Minibinder design against a Hyphomicrobiales sigma-70 family protein

The starting design is a 64-residue minibinder whose two helices lie against a largely helical surface of the target, an RNA polymerase sigma factor of the sigma-70 family from Hyphomicrobiales.

Target sequence: MIDMSRSGDLQAEIVSLIPALRAFARTFHRNSVDAEDLVQETLTKALANLGQFDPGTRMKSWLFTIMRNTFCTKFRIAKREAPGSKKCVSGSGVELPSQE

Starting binder: MTRREELEELLRDNTEAIRPTSAFLFRMEAEADEGERAAVRELRLNFARNSRELIREIRERIAA

This is the structural model for those sequences.
């Protein structure tokens, strides 16, 4: 069980790292709307999973890993749920068509 | 902390995040189905290009 004081400290650390997350999101999405959506989803997952954060590791590394996994996992999940497959979207900010 | 020091920390943080992410995307490409490997390769190349542009932008702001 996470100590309430420790949980608040972790949340504050996450908030302090939002500028770094915004910058990193741009490596996945050139479109600012898509990049901000990725940041929001990353934060939602991080806050929901604070109990899994390993204090022996750096918060920055954990958050960047969540963002990468979020981006690539959505590609894989959409690919498996759609008839045929979809590509992982990156780069220009334009979504690649599914199955193309 | 000065504005310059904030930008230098941002540069370090993103530079350190890019390497393991690039390695992950190479692995994802190697494990991709043959029909989807080209798409994952395009993703990896786009990530590399976007990463280079981001790092250059941060460095330019530090120098300004």
């Amino acid at each position: 069980m996470i100590d309430m004081s420790r949980s608040g400290d972790l949340q504050a650390e996450i908030v302090s790292l939002i500028p770094a997350l915004r910058a990193f999101a741009r490596t996945f999405h050139r479109n600012s709307v898509d990049a901000e959506d990725l940041v929001q989803e990353t934060l939602t997952k991080a806050l929901a999973n604070l109990g899994q954060f390993d204090p022996g590791t750096r918060m920055k590394s954990w958050l960047f890993t969540i963002m990468r996994n979020t981006f690539c996992t959505k590609f894989r999940i959409a690919k498996r749920e759609a008839p045929g497959s979809k590509k992982c979207v990156s780069g220009s900010g334009v979504e690649l068509p599914s199955q193309e | 902390m000065t504005r310059r020091e904030e930008l230098e920390e941002l540069l370090r943080d993103n530079t350190e995040a890019i390497r393991p992410t690039s390695a992950f995307l190479f692995r994802m490409e190697a494990e991709a189905d043959e029909g989807e490997r080209a798409a994952v390769r395009e993703l990896r190349l786009n990530f590399a290009r976007n990463s280079r542009e981001l790092i250059r932008e941060i460095r330019e702001r530090i120098a300004a």

The binder's first helix runs from Leu10, on the target's Ala20 and Ala23, through Ala17 and Thr21, on the target's Phe24, to Phe24 and Met28, on the target's Cys72. The second helix sets Phe47 against the target's Phe24, Thr27 and Phe28, and Leu54 against the target's Ala23. Around this nonpolar middle, binder Asp13, Glu53 and Glu57 form salt bridges with the target's Lys60, Arg30 and Arg26, respectively.

All structures and outcomes here are computed, not measured, and each effect comes from comparing predicted complexes. Every trial mutates the template, meaning the best design so far, and is judged against it. Residues belong to the binder unless assigned to the target.

Trial 1. For N14L+F26R, the predicted call is enhanced binding. Asn14, in the first helix, hydrogen-bonds to the backbone of the target's Phe24, whereas Leu14 packs against that residue and the target's Ala23. Position 26 holds no lasting contact as either Phe or Arg. A leucine plausibly suits this nonpolar patch better than an amide, though the two mutations are not tested apart. Both enter the template.

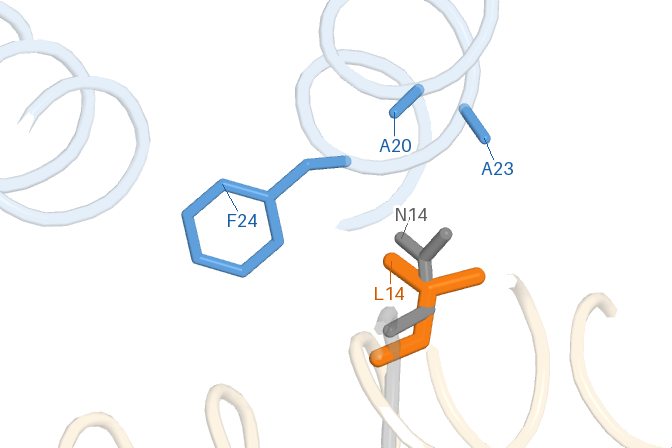
N14L beside the target's Ala20, Ala23 and Phe24, with the old side chain gray, the new one orange and target residues blue. Throughout, dashed lines are the polar contacts of just the one model drawn; some don't hold up in repeat predictions, and the text doesn't count them.

Trial 2. Engagement of the target by the L10Y+A39E variant is predicted to wane sharply. Leu10 rests on the target's Ala20 and Ala23, but Tyr10 leaves both and only grazes the target's Pro19. In the second helix, position 39 trades packing on the target's Phe75 for a salt bridge to its Lys79. The lost leucine packing may outweigh the new charge pair. The template is unchanged.

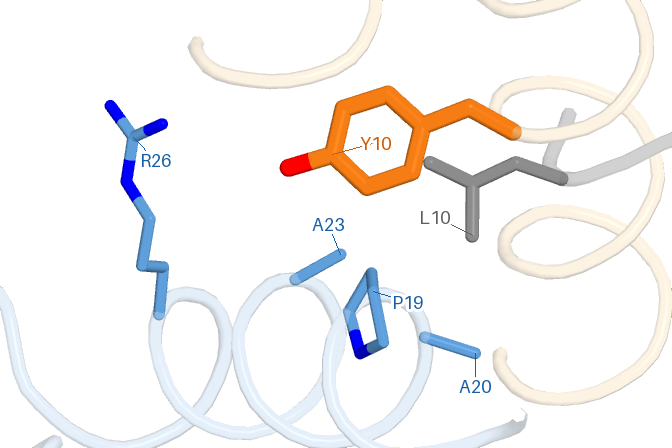
L10Y with the target's Pro19, Ala20, Ala23 and Arg26.

Trial 3. The binder bearing F24Y+A39D is predicted to outperform the template. Tyr24 keeps the phenylalanine's contacts with the target's Arg68 and Cys72. Asp39 gives up the target's Phe75, as does neighboring Val40, but packs against the target's Lys79 and forms a salt bridge with it. That bridge may help, although Glu39 makes one too and the tyrosine's share is unknown. Both mutations are carried forward.

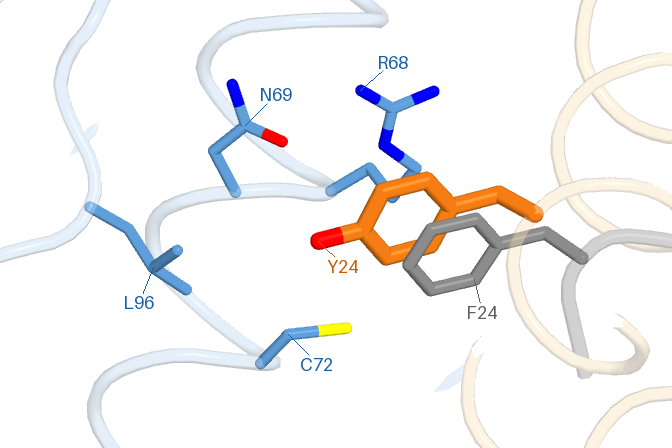
F24Y with the target's Arg68, Asn69, Cys72 and Leu96.

Trial 4. E16R+A17G seems not to matter for predicted binding. Glu16 only brushes the target's Arg58, and Arg16 brings a like charge near it. Without the alanine's methyl group, position 17 nearly loses touch with the target's Phe24 and Phe64, while Thr21 and Phe47 also let go of the target's Phe24. These changes look unfavorable, so the contacts do not explain the even result. Neither mutation is kept.

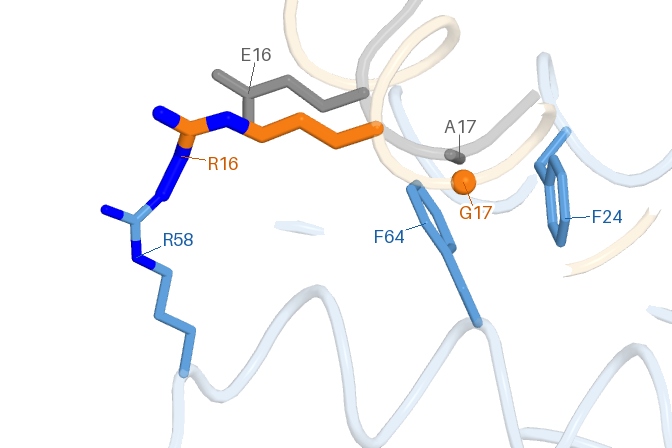
A17G and E16R with the target's Phe24, Arg58 and Phe64.

Trial 5. The predicted call on D33P+R61A is no real change in binding. Asp33, in the loop between the helices, makes only glancing contact with the target's Cys88, and Pro33 makes none that lasts. Position 61, late in the second helix, stays off the target either way. There is apparently little here to gain or lose, and the template stands.

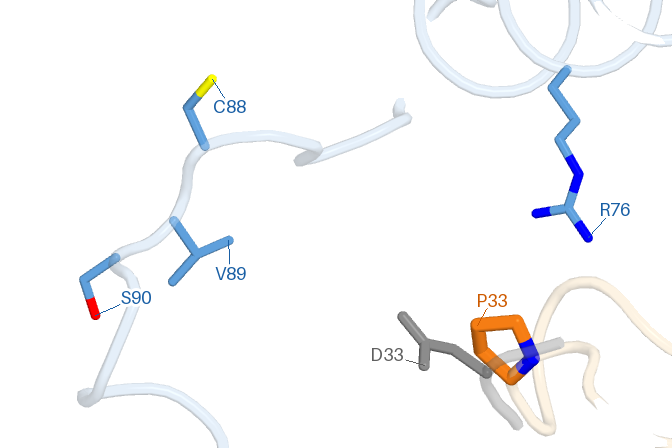
D33P with the target's Arg76, Cys88, Val89 and Ser90.

Trial 6. With E8R+E31D, predicted engagement of the target persists essentially unchanged. Both positions lie in the first helix, and neither holds a contact before or after. The charge reversal at 8 and the shorter acid at 31 probably go unnoticed because they have no partner on the target. Neither is adopted.

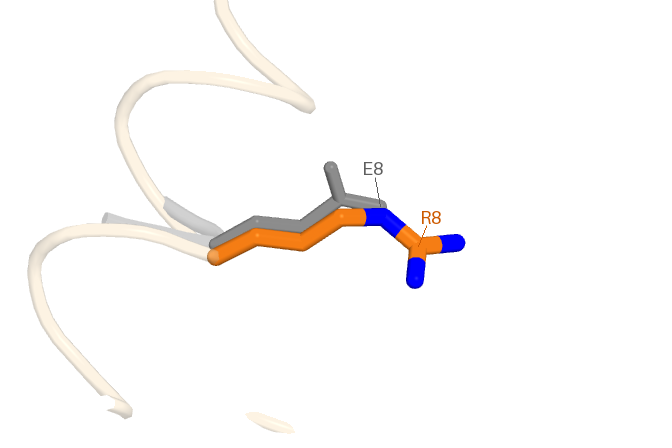
E8R, with no target residue close enough to be drawn.

Trial 7. The binder bearing L54Y+E57D is predicted to fall far short of the template. Tyr54 still lies against the target's Ala23 and Arg26, as Leu54 does, and Val40 regains the target's Phe75. Asp57, however, loses the salt bridge that Glu57 makes with the target's Arg26. Being one carbon shorter, it probably cannot reach, and the bulkier ring at 54 may also fit poorly. The pair is dropped.

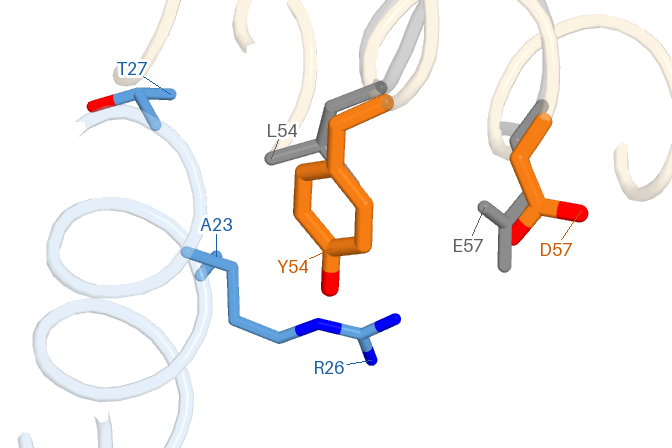
L54Y and E57D with the target's Ala23, Arg26 and Thr27.

Trial 8. D13E+M28W appears to make no difference to predicted binding. Glu13 touches the target's Ala20 and Lys60 but lacks the aspartate's salt bridge and its contact with the target's Phe64. Trp28 keeps the target's Cys72 and Arg76 and loses its Phe75. Neighbors may be compensating, since Glu16 now pairs with the target's Lys60 and Asp39 picks up the target's Phe75. The template stays.

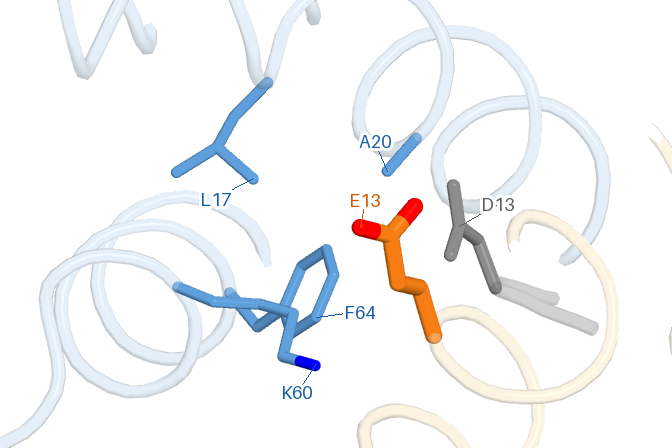
D13E with the target's Leu17, Ala20, Lys60 and Phe64.

Trial 9. For T21D+L54R, the predicted call is greatly reduced binding. Asp21 gains a salt bridge to the target's Arg68 but loses the threonine's contact with the target's Phe28. Arg54 leaves the target's Ala23 and sets a positive charge beside the target's Arg26, and Phe47 slips off the target's Phe24. Charges at two packing positions likely cost more than one bridge returns. Both are discarded.

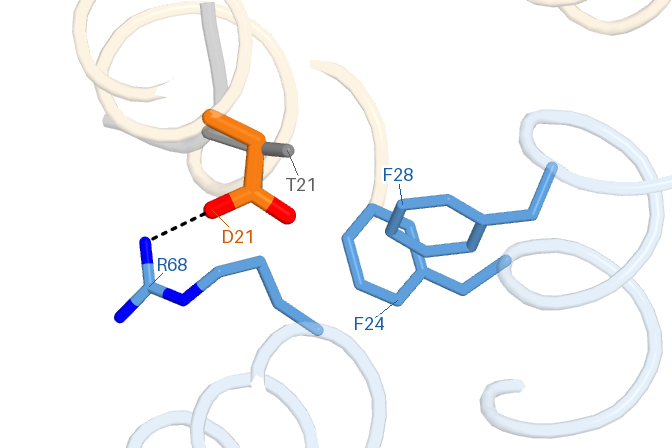
T21D with the target's Phe24, Phe28 and Arg68.

Trial 10. Modelled engagement by the L10F+Y24E variant weakens. Phe10 keeps the leucine's contacts and adds the target's Phe64. Glu24 abandons the target's Arg68 and Cys72 for a salt bridge to its Arg76. Despite some gains elsewhere, Leu14 loses the target's Ala23, and Thr21 and Phe47 lose the target's Phe24. Removing the ring at 24, adding bulk at 10, or both may loosen the central packing. The template is retained.

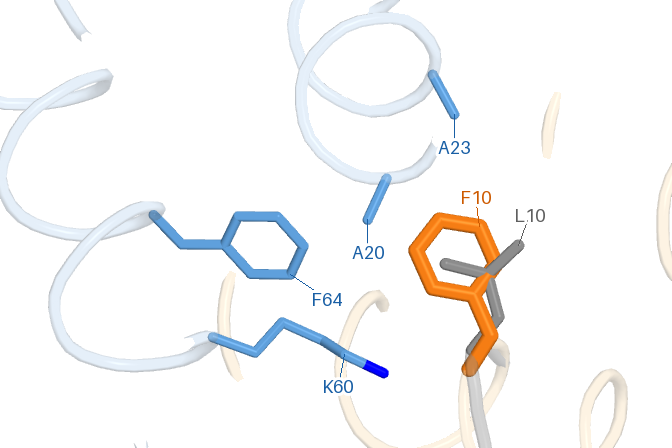
L10F with the target's Ala20, Ala23, Lys60 and Phe64, the old binder laid onto the new pose.

Trial 11. The binder bearing L10V+F47N is expected to underperform the template by a wide margin. The variant cannot be placed reliably, so its contacts are unknown. Valine shortens the side chain that meets the target's Ala20 and Ala23, and asparagine replaces the ring that covers the target's Phe24, Thr27 and Phe28. Thinning the nonpolar contact on both helices is a plausible cause. Neither mutation is kept.

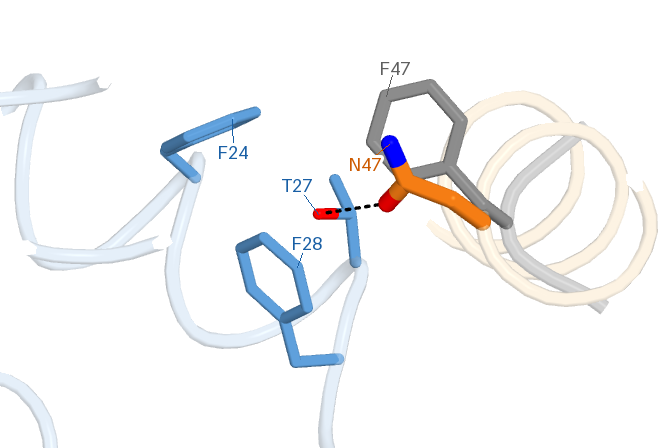
F47N with the target's Phe24, Thr27 and Phe28.

Trial 12. D13E+L54F seems to hurt predicted binding badly. No dependable pose emerges to compare with the template, where Asp13 pairs with the target's Lys60 and Leu54 lies on the target's Ala23 and Arg26. Because D13E is tolerated in trial 8, albeit with another partner, suspicion falls on Phe54, whose rigid ring may not fit this site. The template stands.

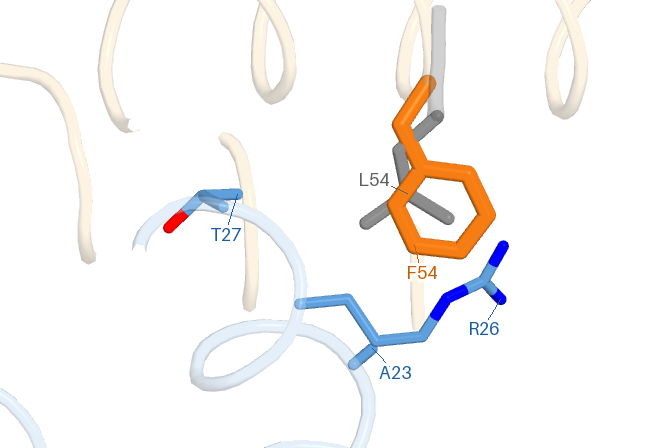
L54F with the target's Ala23, Arg26 and Thr27, the variant laid onto the earlier design's pose.

Trial 13. The predicted call on E36F+R49V+N50F+S51T, all in the second helix, is unchanged binding. Phe36 lies against the target's Phe75, Arg76 and Lys79, where Glu36 only skims the target's Cys88. Val49 removes a like charge near the target's Arg30. Phe50 trades a hydrogen bond to the backbone of the target's Thr27 for added packing on its Phe28 and Arg30, and position 51 remains marginal. The gains may merely offset the lost bond, and none of the four is adopted.

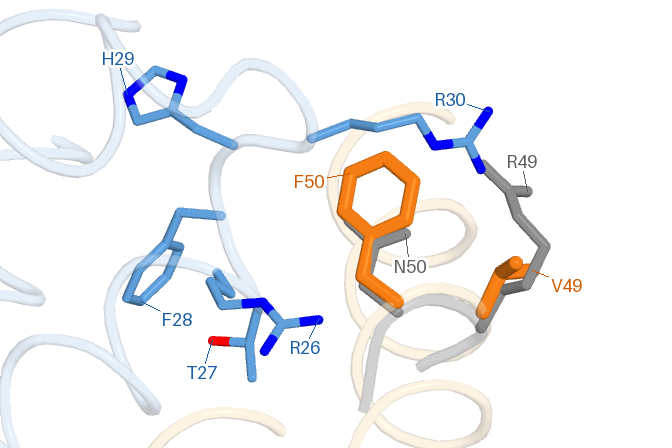
N50F and R49V with the target's Arg26, Thr27, Phe28, His29 and Arg30.

Trial 14. Predicted engagement by the D13Y+L14F+E16Q+E57Y variant drops steeply. Its position on the target is too uncertain to read contacts from. The mutations remove three acids, including those paired with the target's Lys60 and Arg26, and enlarge the residue on the target's Ala23 and Phe24. Lost charge pairing and crowding are both possible causes. The template is unchanged.

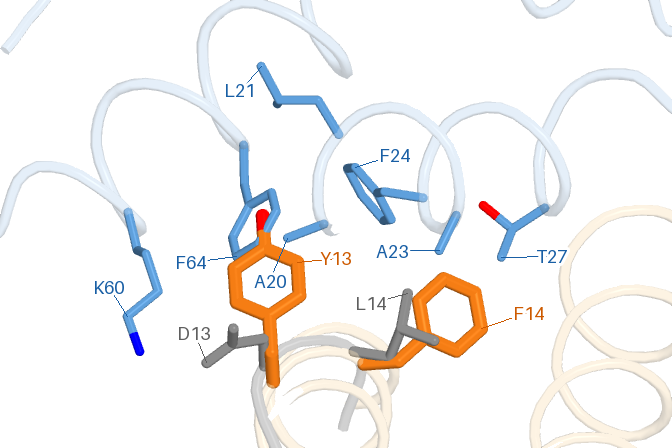
D13Y and L14F with the target's Ala20, Leu21, Ala23, Phe24, Thr27, Lys60 and Phe64, the variant laid onto the earlier design's pose.

Trial 15. The binder bearing E16R+P20D+L25W+R27D is predicted to do better than the template. Leu25 scarcely reaches the target's Cys72, whereas Trp25 spreads over the target's Phe28, Arg68, Phe71 and Cys72. The other three new residues, also in the first helix, hold no target contact. Leu10 loses the target's Ala23, and Thr21 and Phe47 lose the target's Phe24. The indole probably fills an underused nonpolar site, though replacing a mid-helix proline could also help. All four join the template.

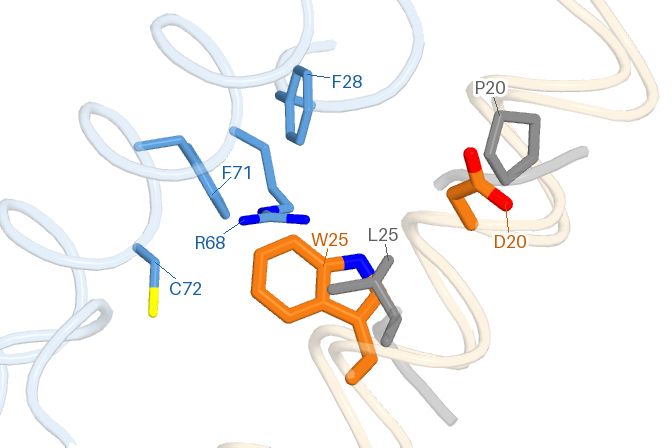
L25W and P20D with the target's Phe28, Arg68, Phe71 and Cys72.

Trial 16. R16M+D39S+L43F+E57Y appears very damaging to predicted binding. Ser39 loses the salt bridge to the target's Lys79, and Tyr57 loses the one to its Arg26. Phe43 meets the target's Phe71 and Phe75 just as Leu43 does, and position 16 stays out of contact. Trp25 also leaves the target's Phe28 and Arg68. The missing bridges and the disturbed tryptophan could each contribute. The set is dropped.

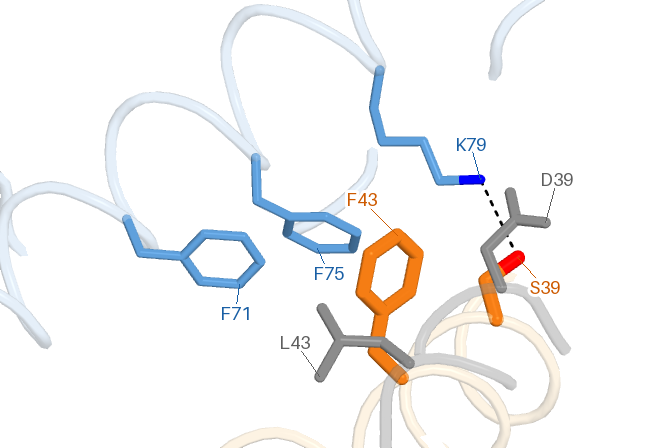
L43F and D39S with the target's Phe71, Phe75 and Lys79.

Trial 17. For E9P+F47L, the predicted call is reduced binding. Pro9 loses only a faint contact with the target's Lys60, but proline can strain a helix. Leu47 keeps the target's Phe28 and exchanges its Thr27 for Phe71, while Trp25 moves from the target's Phe28 and Arg68 toward its Phe75. The ring at 47 may help keep the tryptophan seated. The template stays.

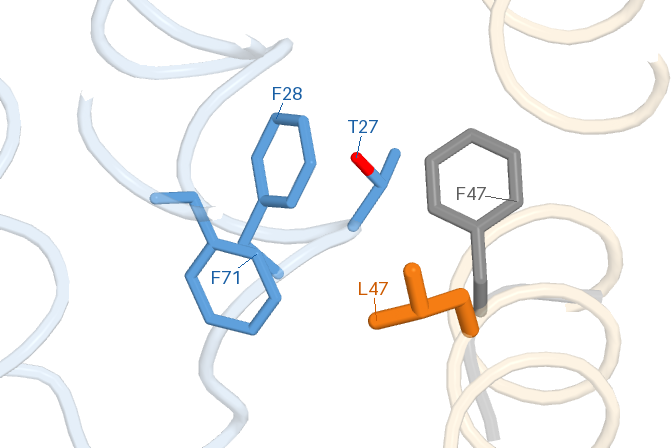
F47L with the target's Thr27, Phe28 and Phe71.

Trial 18. Engagement by the Y24L+M28Q variant is predicted to wane. Leu24 keeps the target's Arg68 but not its Cys72. Gln28 leaves the methionine's site on the target's Cys72, Phe75 and Arg76 for a target loop, touching Cys88 and Val89 there and hydrogen-bonding to the latter's backbone. That bond, and a new bridge from Glu9 to the target's Lys60, apparently do not repay the lost packing. Neither mutation is carried forward.

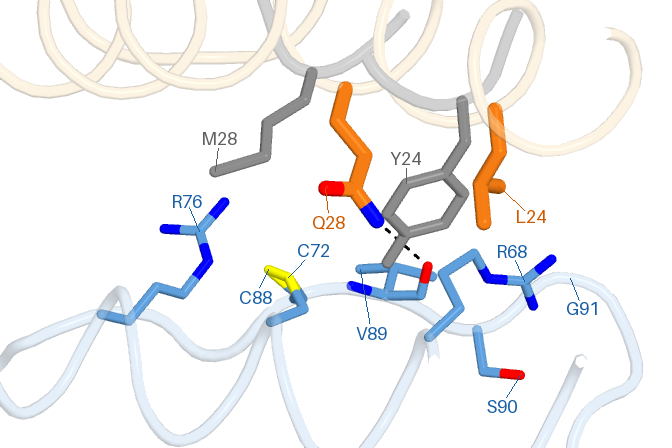
Y24L and M28Q with the target's Arg68, Cys72, Arg76, Cys88, Val89, Ser90 and Gly91.

Trial 19. The binder bearing Y24W+D33L+F47Y+L54M is predicted to underperform the template. Tyr47 adds a hydrogen bond to the target's Thr27, Met54 adds contacts with the target's Ala23 and Thr27, and Leu33 stays clear. The pose shifts, however: Trp24 only grazes the target's Arg68, and Trp25 loses the target's Phe28, Arg68 and Cys72. Local gains seem to come at the expense of the first helix's seating. The template stands.

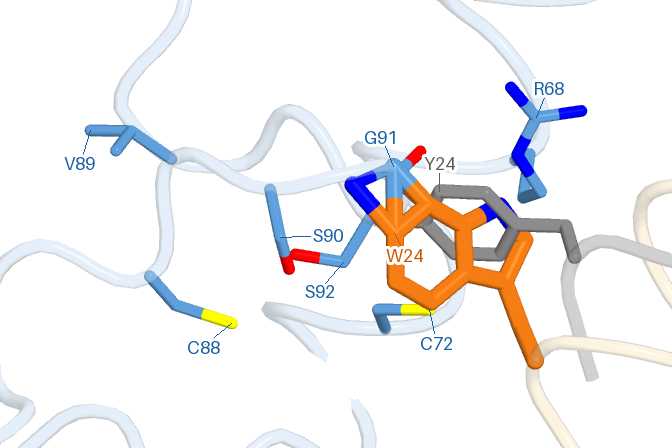
Y24W with the target's Arg68, Cys72, Cys88, Val89, Ser90, Gly91 and Ser92.

The best design overall is that of trial 15, carrying N14L+E16R+P20D+F24Y+L25W+F26R+R27D+A39D. It is predicted to bind far better than the starting design, and its interface is modelled with confidence.

Final binder: MTRREELEELLRDLTRAIRDTSAYWRDMEAEADEGERADVRELRLNFARNSRELIREIRERIAA

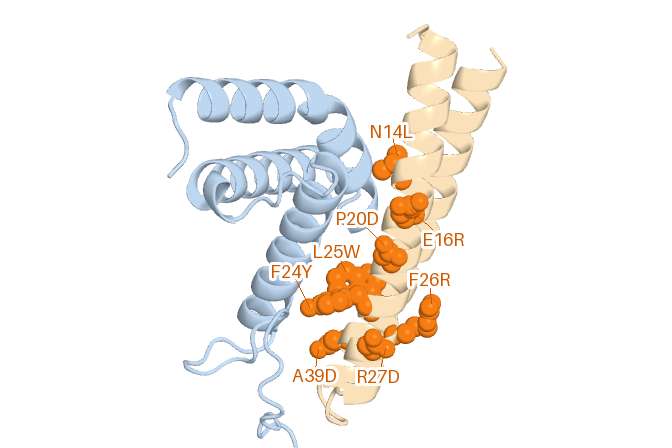
The whole final complex, with the target pale blue, the binder pale orange and the side chains that differ from the start as orange spheres.

The predictions favor a nonpolar center ringed by acids, though the preference at each position is inferred from mutations made in combination. In the center, they favor Leu14 on the target's Phe24 and Phe64, Phe47 on its Thr27 and Phe28, and a large aromatic, Trp25, across its Phe28, Arg68, Phe71 and Cys72. Tyr24 and Met28 cover the target's Cys72, while Ala17, Thr21 and Leu43 complete the packing. Leucine is the safest choice at 10 and 54, since every variant replacing either fares worse, as do all those replacing Phe47 or Tyr24.

At the basic rim, the favored design pairs Asp13, Glu36, Asp39, Glu53 and Glu57 with the target's Lys60, Arg76, Lys79, Arg30 and Arg26, respectively. Every variant lacking Glu57 is predicted to bind much more weakly, whereas positions 13 and 36 show some tolerance. The predictions argue against charges at packing positions 21, 24 and 54, against rings at 10 and 54, and against buying a new salt bridge or hydrogen bond with central packing, especially that of Trp25. The changes tried at positions 8, 31, 33 and 61, which have little or no target contact, offer no predicted gain.